# An antibody Fv against a BolA family transcriptional regulator

Our starting design was an antibody Fv, modelled against a largely helical face of a BolA family transcriptional regulator. Every structure and verdict here came from computed predictions of the interface, with no affinity measured.

The target: MSSAPNPRVALIQAALQGLAPVSLDVVDESHKHAGHEGARDGRGHFAVDIVSEVFAGLAPLARHRRVFAAVGSLMQTDIHALSIKARTPAEAGL

The starting design: VH: QVQLVQSGAEVKKPGASVKVSCKASGYTFTLYYLHWVRQAPGQGLEWMGYIFALANEIKYNEKFKGKATMTSDTSASTAYMELSSLRSDDTAVYYCAREADENVALAYWGQGTTVTVSS VL: DIVMTQSPSTLSASVGDRVTITCKASQSINKHLAWYQQKPGKAPKLLISDATSLQSGVPSRFSGSGSGTEFTLTISSLQPDDFATYFCQQEYDLSFTFGQGTKLEIK

A model of the two together, with the target as the first chain:
Amino acid sequence: MSSAPNPRVALIQAALQGLAPVSLDVVDESHKHAGHEGARDGRGHFAVDIVSEVFAGLAPLARHRRVFAAVGSLMQTDIHALSIKARTPAEAGL
Amino acid sequence: QVQLVQSGAEVKKPGASVKVSCKASGYTFTLYYLHWVRQAPGQGLEWMGYIFALANEIKYNEKFKGKATMTSDTSASTAYMELSSLRSDDTAVYYCAREADENVALAYWGQGTTVTVSS
Amino acid sequence: DIVMTQSPSTLSASVGDRVTITCKASQSINKHLAWYQQKPGKAPKLLISDATSLQSGVPSRFSGSGSGTEFTLTISSLQPDDFATYFCQQEYDLSFTFGQGTKLEIK
Repeated sequence: MSSAPNPRVALIQAALQGLAPVSLDVVDESHKHAGHEGARDGRGHFAVDIVSEVFAGLAPLARHRRVFAAVGSLMQTDIHALSIKARTPAEAGL
Repeated sequence: QVQLVQSGAEVKKPGASVKVSCKASGYTFTLYYLHWVRQAPGQGLEWMGYIFALANEIKYNEKFKGKATMTSDTSASTAYMELSSLRSDDTAVYYCAREADENVALAYWGQGTTVTVSS
Repeated sequence: DIVMTQSPSTLSASVGDRVTITCKASQSINKHLAWYQQKPGKAPKLLISDATSLQSGVPSRFSGSGSGTEFTLTISSLQPDDFATYFCQQEYDLSFTFGQGTKLEIK
């Protein structure tokens, strides 16, 4: 069975646990960008949907900064582009 | 002691280009958004865009797409903004500014770089 | 883009006066608004973040209020050092729009 997690998705999920998410979805979207020049370095494209209280009171750019800080060096080794949706539990209806 | 030190004043002719630098110190350059803001003589402040080096994330104010090109050199902790095809209405002071530690307000500013475009 | 409109454009006042500058947003920006002071030939200086949070080193005579679409900067007792131009900026979306500025002049 090839139900094993995508290694890069697992790394991103682990890194984002530092933000104490109540909900976390990481999707590898690299197939949507195959063949463009940015993907030739072997890094992938990922979408993150994260819900956490750490975003309370933060403007959108501050939420992006928190997510990028949490994935850290993965931006140099594994991630070419990261699409972020960051909400509080209240904003997500939880 | 976060510091942003910008390159010196430039006088250019129409049609030329200019590259303004902003050297950062006192913090980890890649971990904060750095913004560019312009101010034409006697005018208000106008947001031009930001760069976030960790993610290679750049966003331009639509007004300056095609005019401004933002880059960085992380090994030198330096951001750059190049303005192309200069016109007299590009005459302005150009500031770099970094967000505050805990919010997005622009807490730290460079001294400004005056670019004068004249024939 | 979210348009930020300041009023008045110019304000004349005397030392000791209480002054109020208003900033209106074209849509709700929650509390995501900053106030800046700028003196001629100098870079802007952040006074207030998140509509009400006074920056370290800024005198307590400055205060901010408001949320949604209407915000105010108040100087409770004007000092000579306060004659400057003041700008609001929204930080709600990724356009980071400034107001057009309010010049505070000595009467």

Numbering is sequential along each chain, and binder residues carry a VH or VL prefix.

The Fv sat around target L61 and R65. The leucine was surrounded by VH Y33, Y50 and V104 and by VL L94 and F96. The arginine lay against VH Y32 and Y33, formed a salt bridge with VH E99, and hydrogen-bonded to the backbone of VH A100 and D101. On one side, CDR-H2 covered target F68 and M75. On the other, VL H32 met target A59.

## The pocket around target L61

We begin in CDR-L3. Relative to the running best, here the starting design, VL L94I seemed to leave predicted complex formation unaffected. Isoleucine touched target L61 as leucine had, so either aliphatic shape apparently served. We kept the leucine.

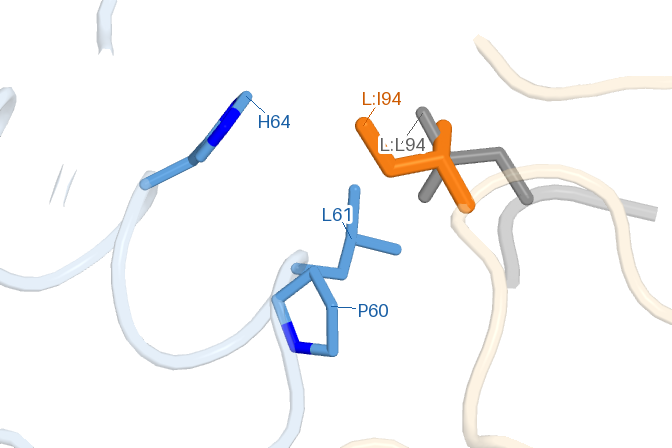
VL L94I beside target P60, L61 and H64, with the old side chain gray, the new one orange and the target's residues blue. Dashes in these pictures mark polar contacts in a single prediction; the description keeps to bonds found in a majority of the models.

It seemed that VL F96L left predicted affinity lower. The phenylalanine had rested against target L61, and a smaller leucine may have left that wall of the pocket incomplete. The mutant could not be placed reliably, so this remained an inference.

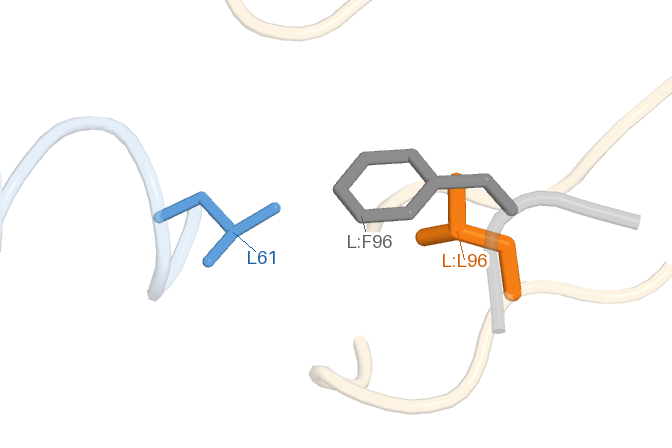
VL F96L beside target L61.

Next came VH Y33V, in CDR-H1. This mutant was predicted to bind more weakly than the running best. The tyrosine had spanned target L61 and R65, a reach that valine probably could not match, although there was no trustworthy model to confirm it.

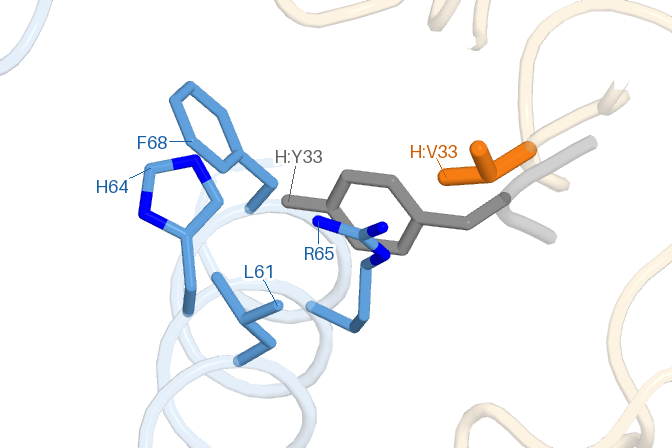
VH Y33V with target L61, H64, R65 and F68.

Together, VH Y32N, VH F52P and VL L94Y seemed to strongly disfavor predicted complex formation. The original residues had touched target R65, F68 and L61, respectively. Lost aromatic surface, a proline-constrained loop or a crowded pocket could each have hurt, but the binding geometry was uncertain and no single mutation could be blamed.

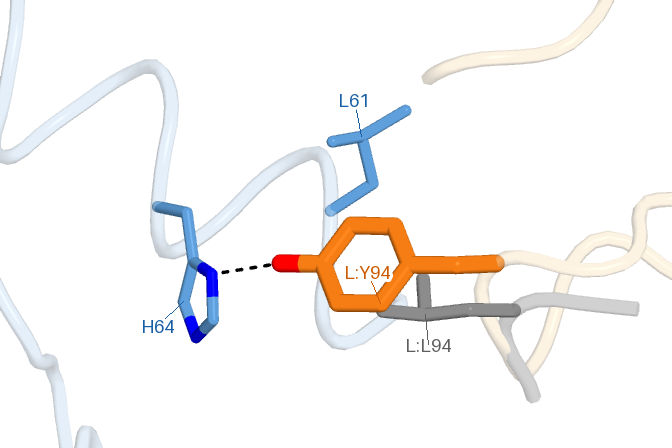
VL L94Y beside target L61 and H64.

In CDR-H3, VH V104W appeared to leave computed affinity far lower. The compact valine had fitted against target A59, L61 and A62. No dependable structure emerged with tryptophan, which was plausibly too large for that space. The starting design remained the running best.

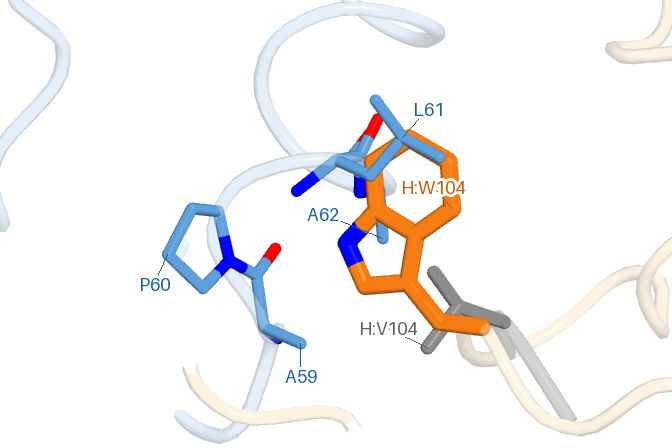
VH V104W laid onto the earlier design's pose, with target A59, P60, L61 and A62.

## VL and the loop around target A59

We then evaluated VL E91Y. This mutant was predicted to bind far more strongly, and it became the running best. The glutamate had only grazed target A59 and P60, whereas tyrosine settled against target A59, and VH V104 gave up its own contact there. An aromatic ring probably suited this small nonpolar patch better than a carboxylate, which is costly to shield from water.

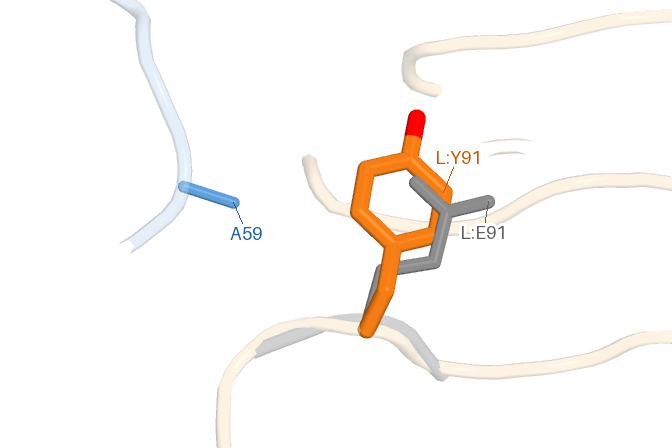
VL E91Y beside target A59.

Relative to that new running best, VL H32D seemed to strongly disfavor modelled complex formation. The histidine had also leaned on target A59, and the mutant's placement was unresolved. A short, charged side chain may have removed useful surface while bringing a carboxylate to the same nonpolar patch.

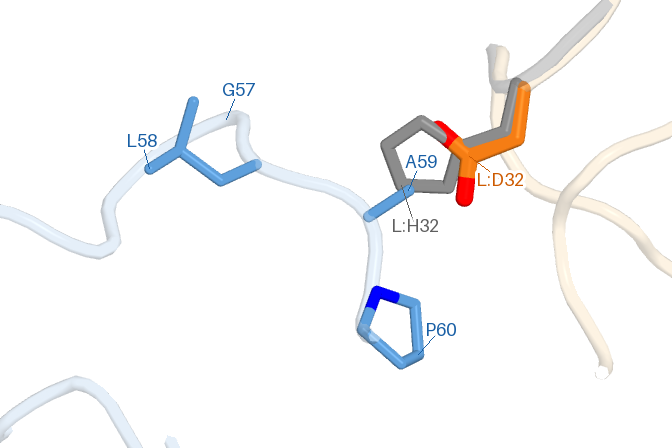
VL H32D laid onto the earlier design's pose, with target G57, L58, A59 and P60.

It seemed that VL Y92D left predicted affinity higher, and we carried it forward. Both side chains merely brushed target P60, so direct contacts did not explain the gain. Elsewhere, VL H32 acquired a hydrogen bond to the backbone of target G57, and VL L94 reached target H64. The benefit may have come from a small shift in how the Fv sat.

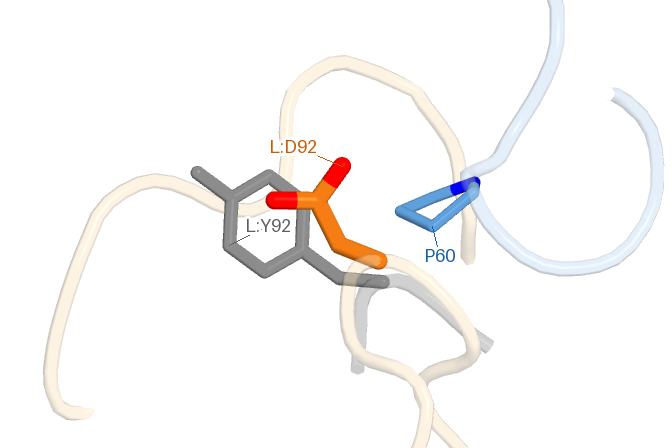
VL Y92D beside target P60.

Next was VL H32Y. This mutant was expected to bind about as strongly as the running best. Tyrosine lay along target G57, L58 and A59, and the hydrogen bond moved from the backbone of target G57 to that of L58. Either ring apparently suited this loop, and the broader contact brought no clear advantage. Histidine stayed.

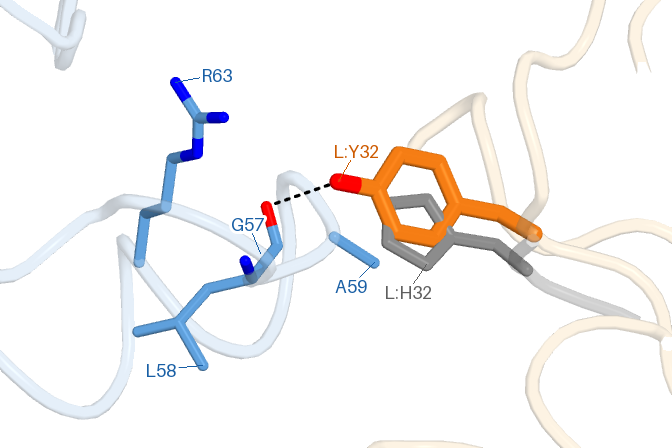
VL H32Y with target G57, L58, A59 and R63.

## VH around target R65

Relative to the running best, VH A100S seemed to leave predicted complex formation unchanged, and we kept alanine. Both residues hydrogen-bonded to target R65 through the backbone, which presumably made the added hydroxyl unimportant.

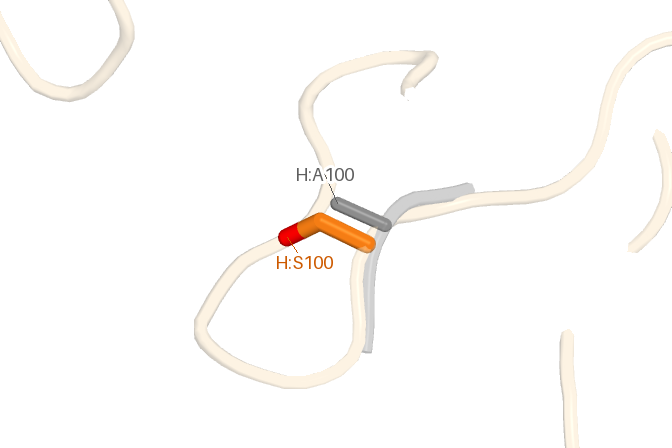
VH A100S, with no target residue near enough to be drawn.

It appeared that VH E99Q left computed affinity about where it was. Glutamine lost the salt bridge and scarcely reached target R65. That arginine also lost its hydrogen bonds to the backbone of VH A100 and D101, but gained one to the backbone of VH L31. The rearrangement may have compensated, and the salt bridge looked dispensable here. The mutation was not kept.

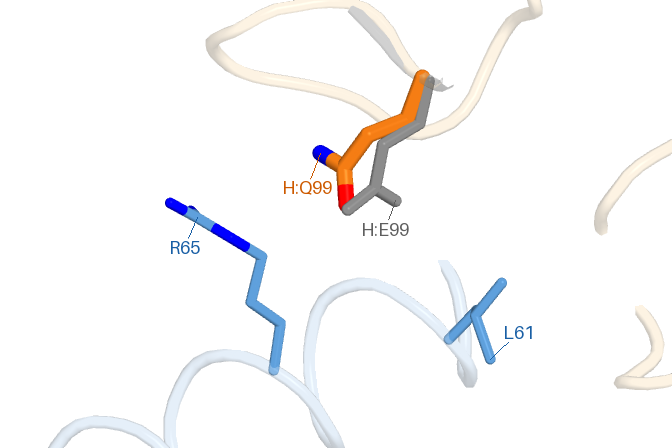
VH E99Q beside target L61 and R65.

We evaluated VH Y50F, F52L and E99D together. This mutant was predicted to bind more strongly and became the running best. VH F50 still touched target L61. VH L52 kept the phenylalanine's contact with target F68, though not its contact with target R65, and VH D99 preserved the salt bridge. New hydrogen bonds joined VH E57 to target H64 and the backbone of VH N103 to target R65. Smaller side chains may have let the loops settle closer, but the credit belonged to the set.

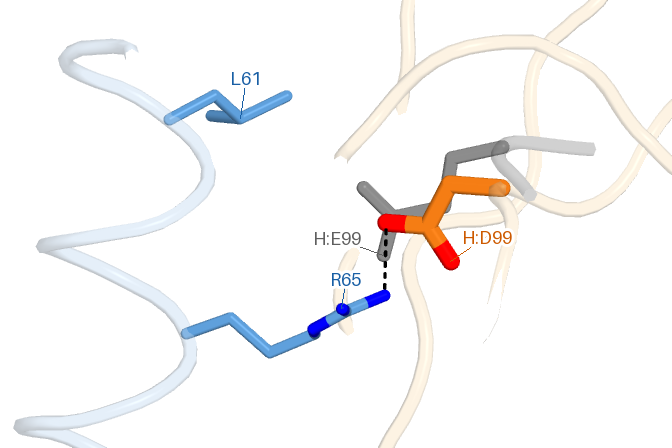
VH E99D beside target L61 and R65.

## CDR-H2 and its neighbors

Relative to the running best, the combination of VH Y33I, L54F and D101E seemed to strongly disfavor predicted complex formation. VH I33 still touched target L61 and R65, and VH E101 kept the backbone hydrogen bond to that arginine. VH F54 covered target F68, G72 and M75 as leucine had, but lost a backbone hydrogen bond to target Q76. Such similar contacts did not fully explain so large a drop, or show which mutation caused it.

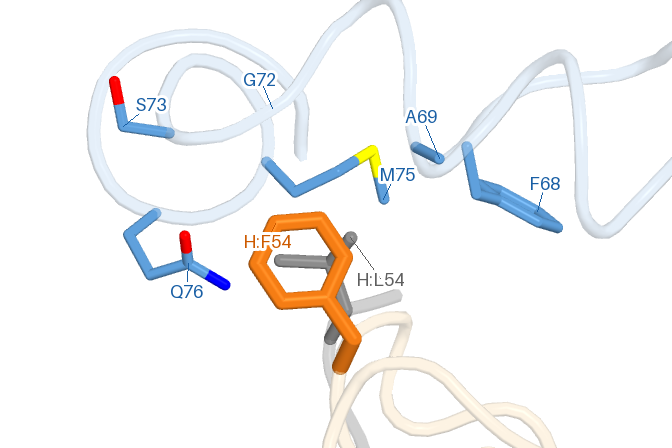
VH L54F with target F68, A69, G72, S73, M75 and Q76.

It seemed that the reversion VH F50Y left predicted affinity essentially where it was, so phenylalanine stayed. Either ring met target L61, and the hydrogen bond from VH E57 to target H64 vanished at no evident cost. The earlier gain therefore probably owed more to VH F52L, VH E99D or both.

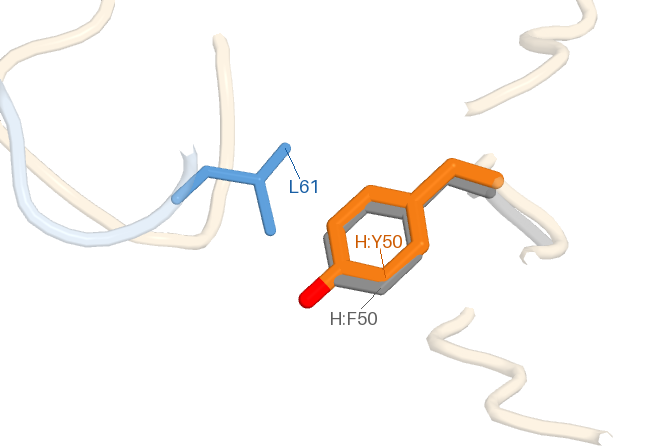
VH F50Y beside target L61.

Then came VH A55Q. This mutant was predicted to bind far more weakly than the running best. Alanine had touched target F68, while glutamine also reached target M75 and hydrogen-bonded to the backbone of target L82. However, VH Y33 lost contact with target R65, VH L54 with target G72, and VH E57 with target H64. The longer side chain apparently gained its contacts by displacing its neighbors.

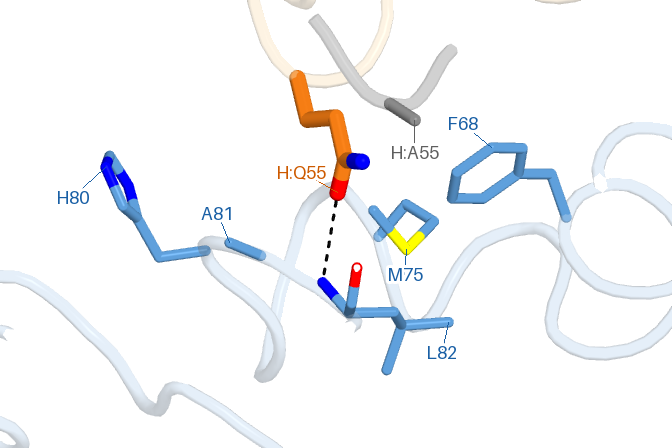
VH A55Q with target F68, M75, H80, A81 and L82.

Against the running best, VH Y33W, VH A55F and VL H32Y together seemed to strongly disfavor computed complex formation. Each larger ring reached further: VH W33 added target H64 and F68, VH F55 added target M75, H80 and A81, and VL Y32 again spread along the target loop. Meanwhile, VH L54 came away from target F68 and G72, and VH E57 lost its bond to target H64. Since VL H32Y had been neutral earlier, crowding by one or both VH mutations was the likelier cause.

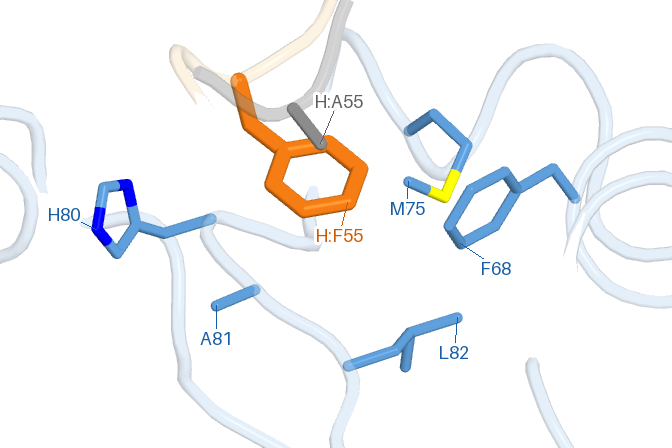
VH A55F with target F68, M75, H80, A81 and L82, the old binder laid onto the new pose.

## The whole interface

The best design overall carried VL E91Y and Y92D with VH Y50F, F52L and E99D. It was predicted to bind far better than the start, and its interface was modelled with confidence.

Its sequence: VH: QVQLVQSGAEVKKPGASVKVSCKASGYTFTLYYLHWVRQAPGQGLEWMGFILALANEIKYNEKFKGKATMTSDTSASTAYMELSSLRSDDTAVYYCARDADENVALAYWGQGTTVTVSS VL: DIVMTQSPSTLSASVGDRVTITCKASQSINKHLAWYQQKPGKAPKLLISDATSLQSGVPSRFSGSGSGTEFTLTISSLQPDDFATYFCQQYDDLSFTFGQGTKLEIK

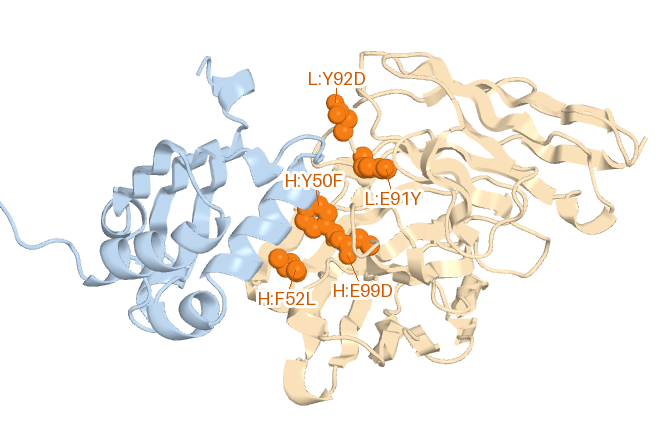
The final complex, with the target pale blue, the binder pale orange and side chains that differ from the start as orange spheres.

So what did this target want? Around target L61, the predictions favored a close-fitting hydrophobic pocket: tyrosine at VH 33, phenylalanine at VL 96, either of those at VH 50, leucine or isoleucine at VL 94, and a compact valine at VH 104. Near target A59, they favored rings, with tyrosine at VL 91 and histidine or tyrosine at VL 32. Acidic residues fared poorly at both positions, although aspartate was preferred at the peripheral VL 92.

In the favored design, target R65 was held by VH Y32, Y33 and D99 and the CDR-H3 backbone, though a charge at VH 99 had not appeared essential. The surface around target F68 was met by leucines at VH 52 and 54 and a small alanine at VH 55. The predictions argued against shrinking the aromatics around target L61 and against adding bulk at VH 104 or VH 55, even where a larger side chain made new contacts of its own.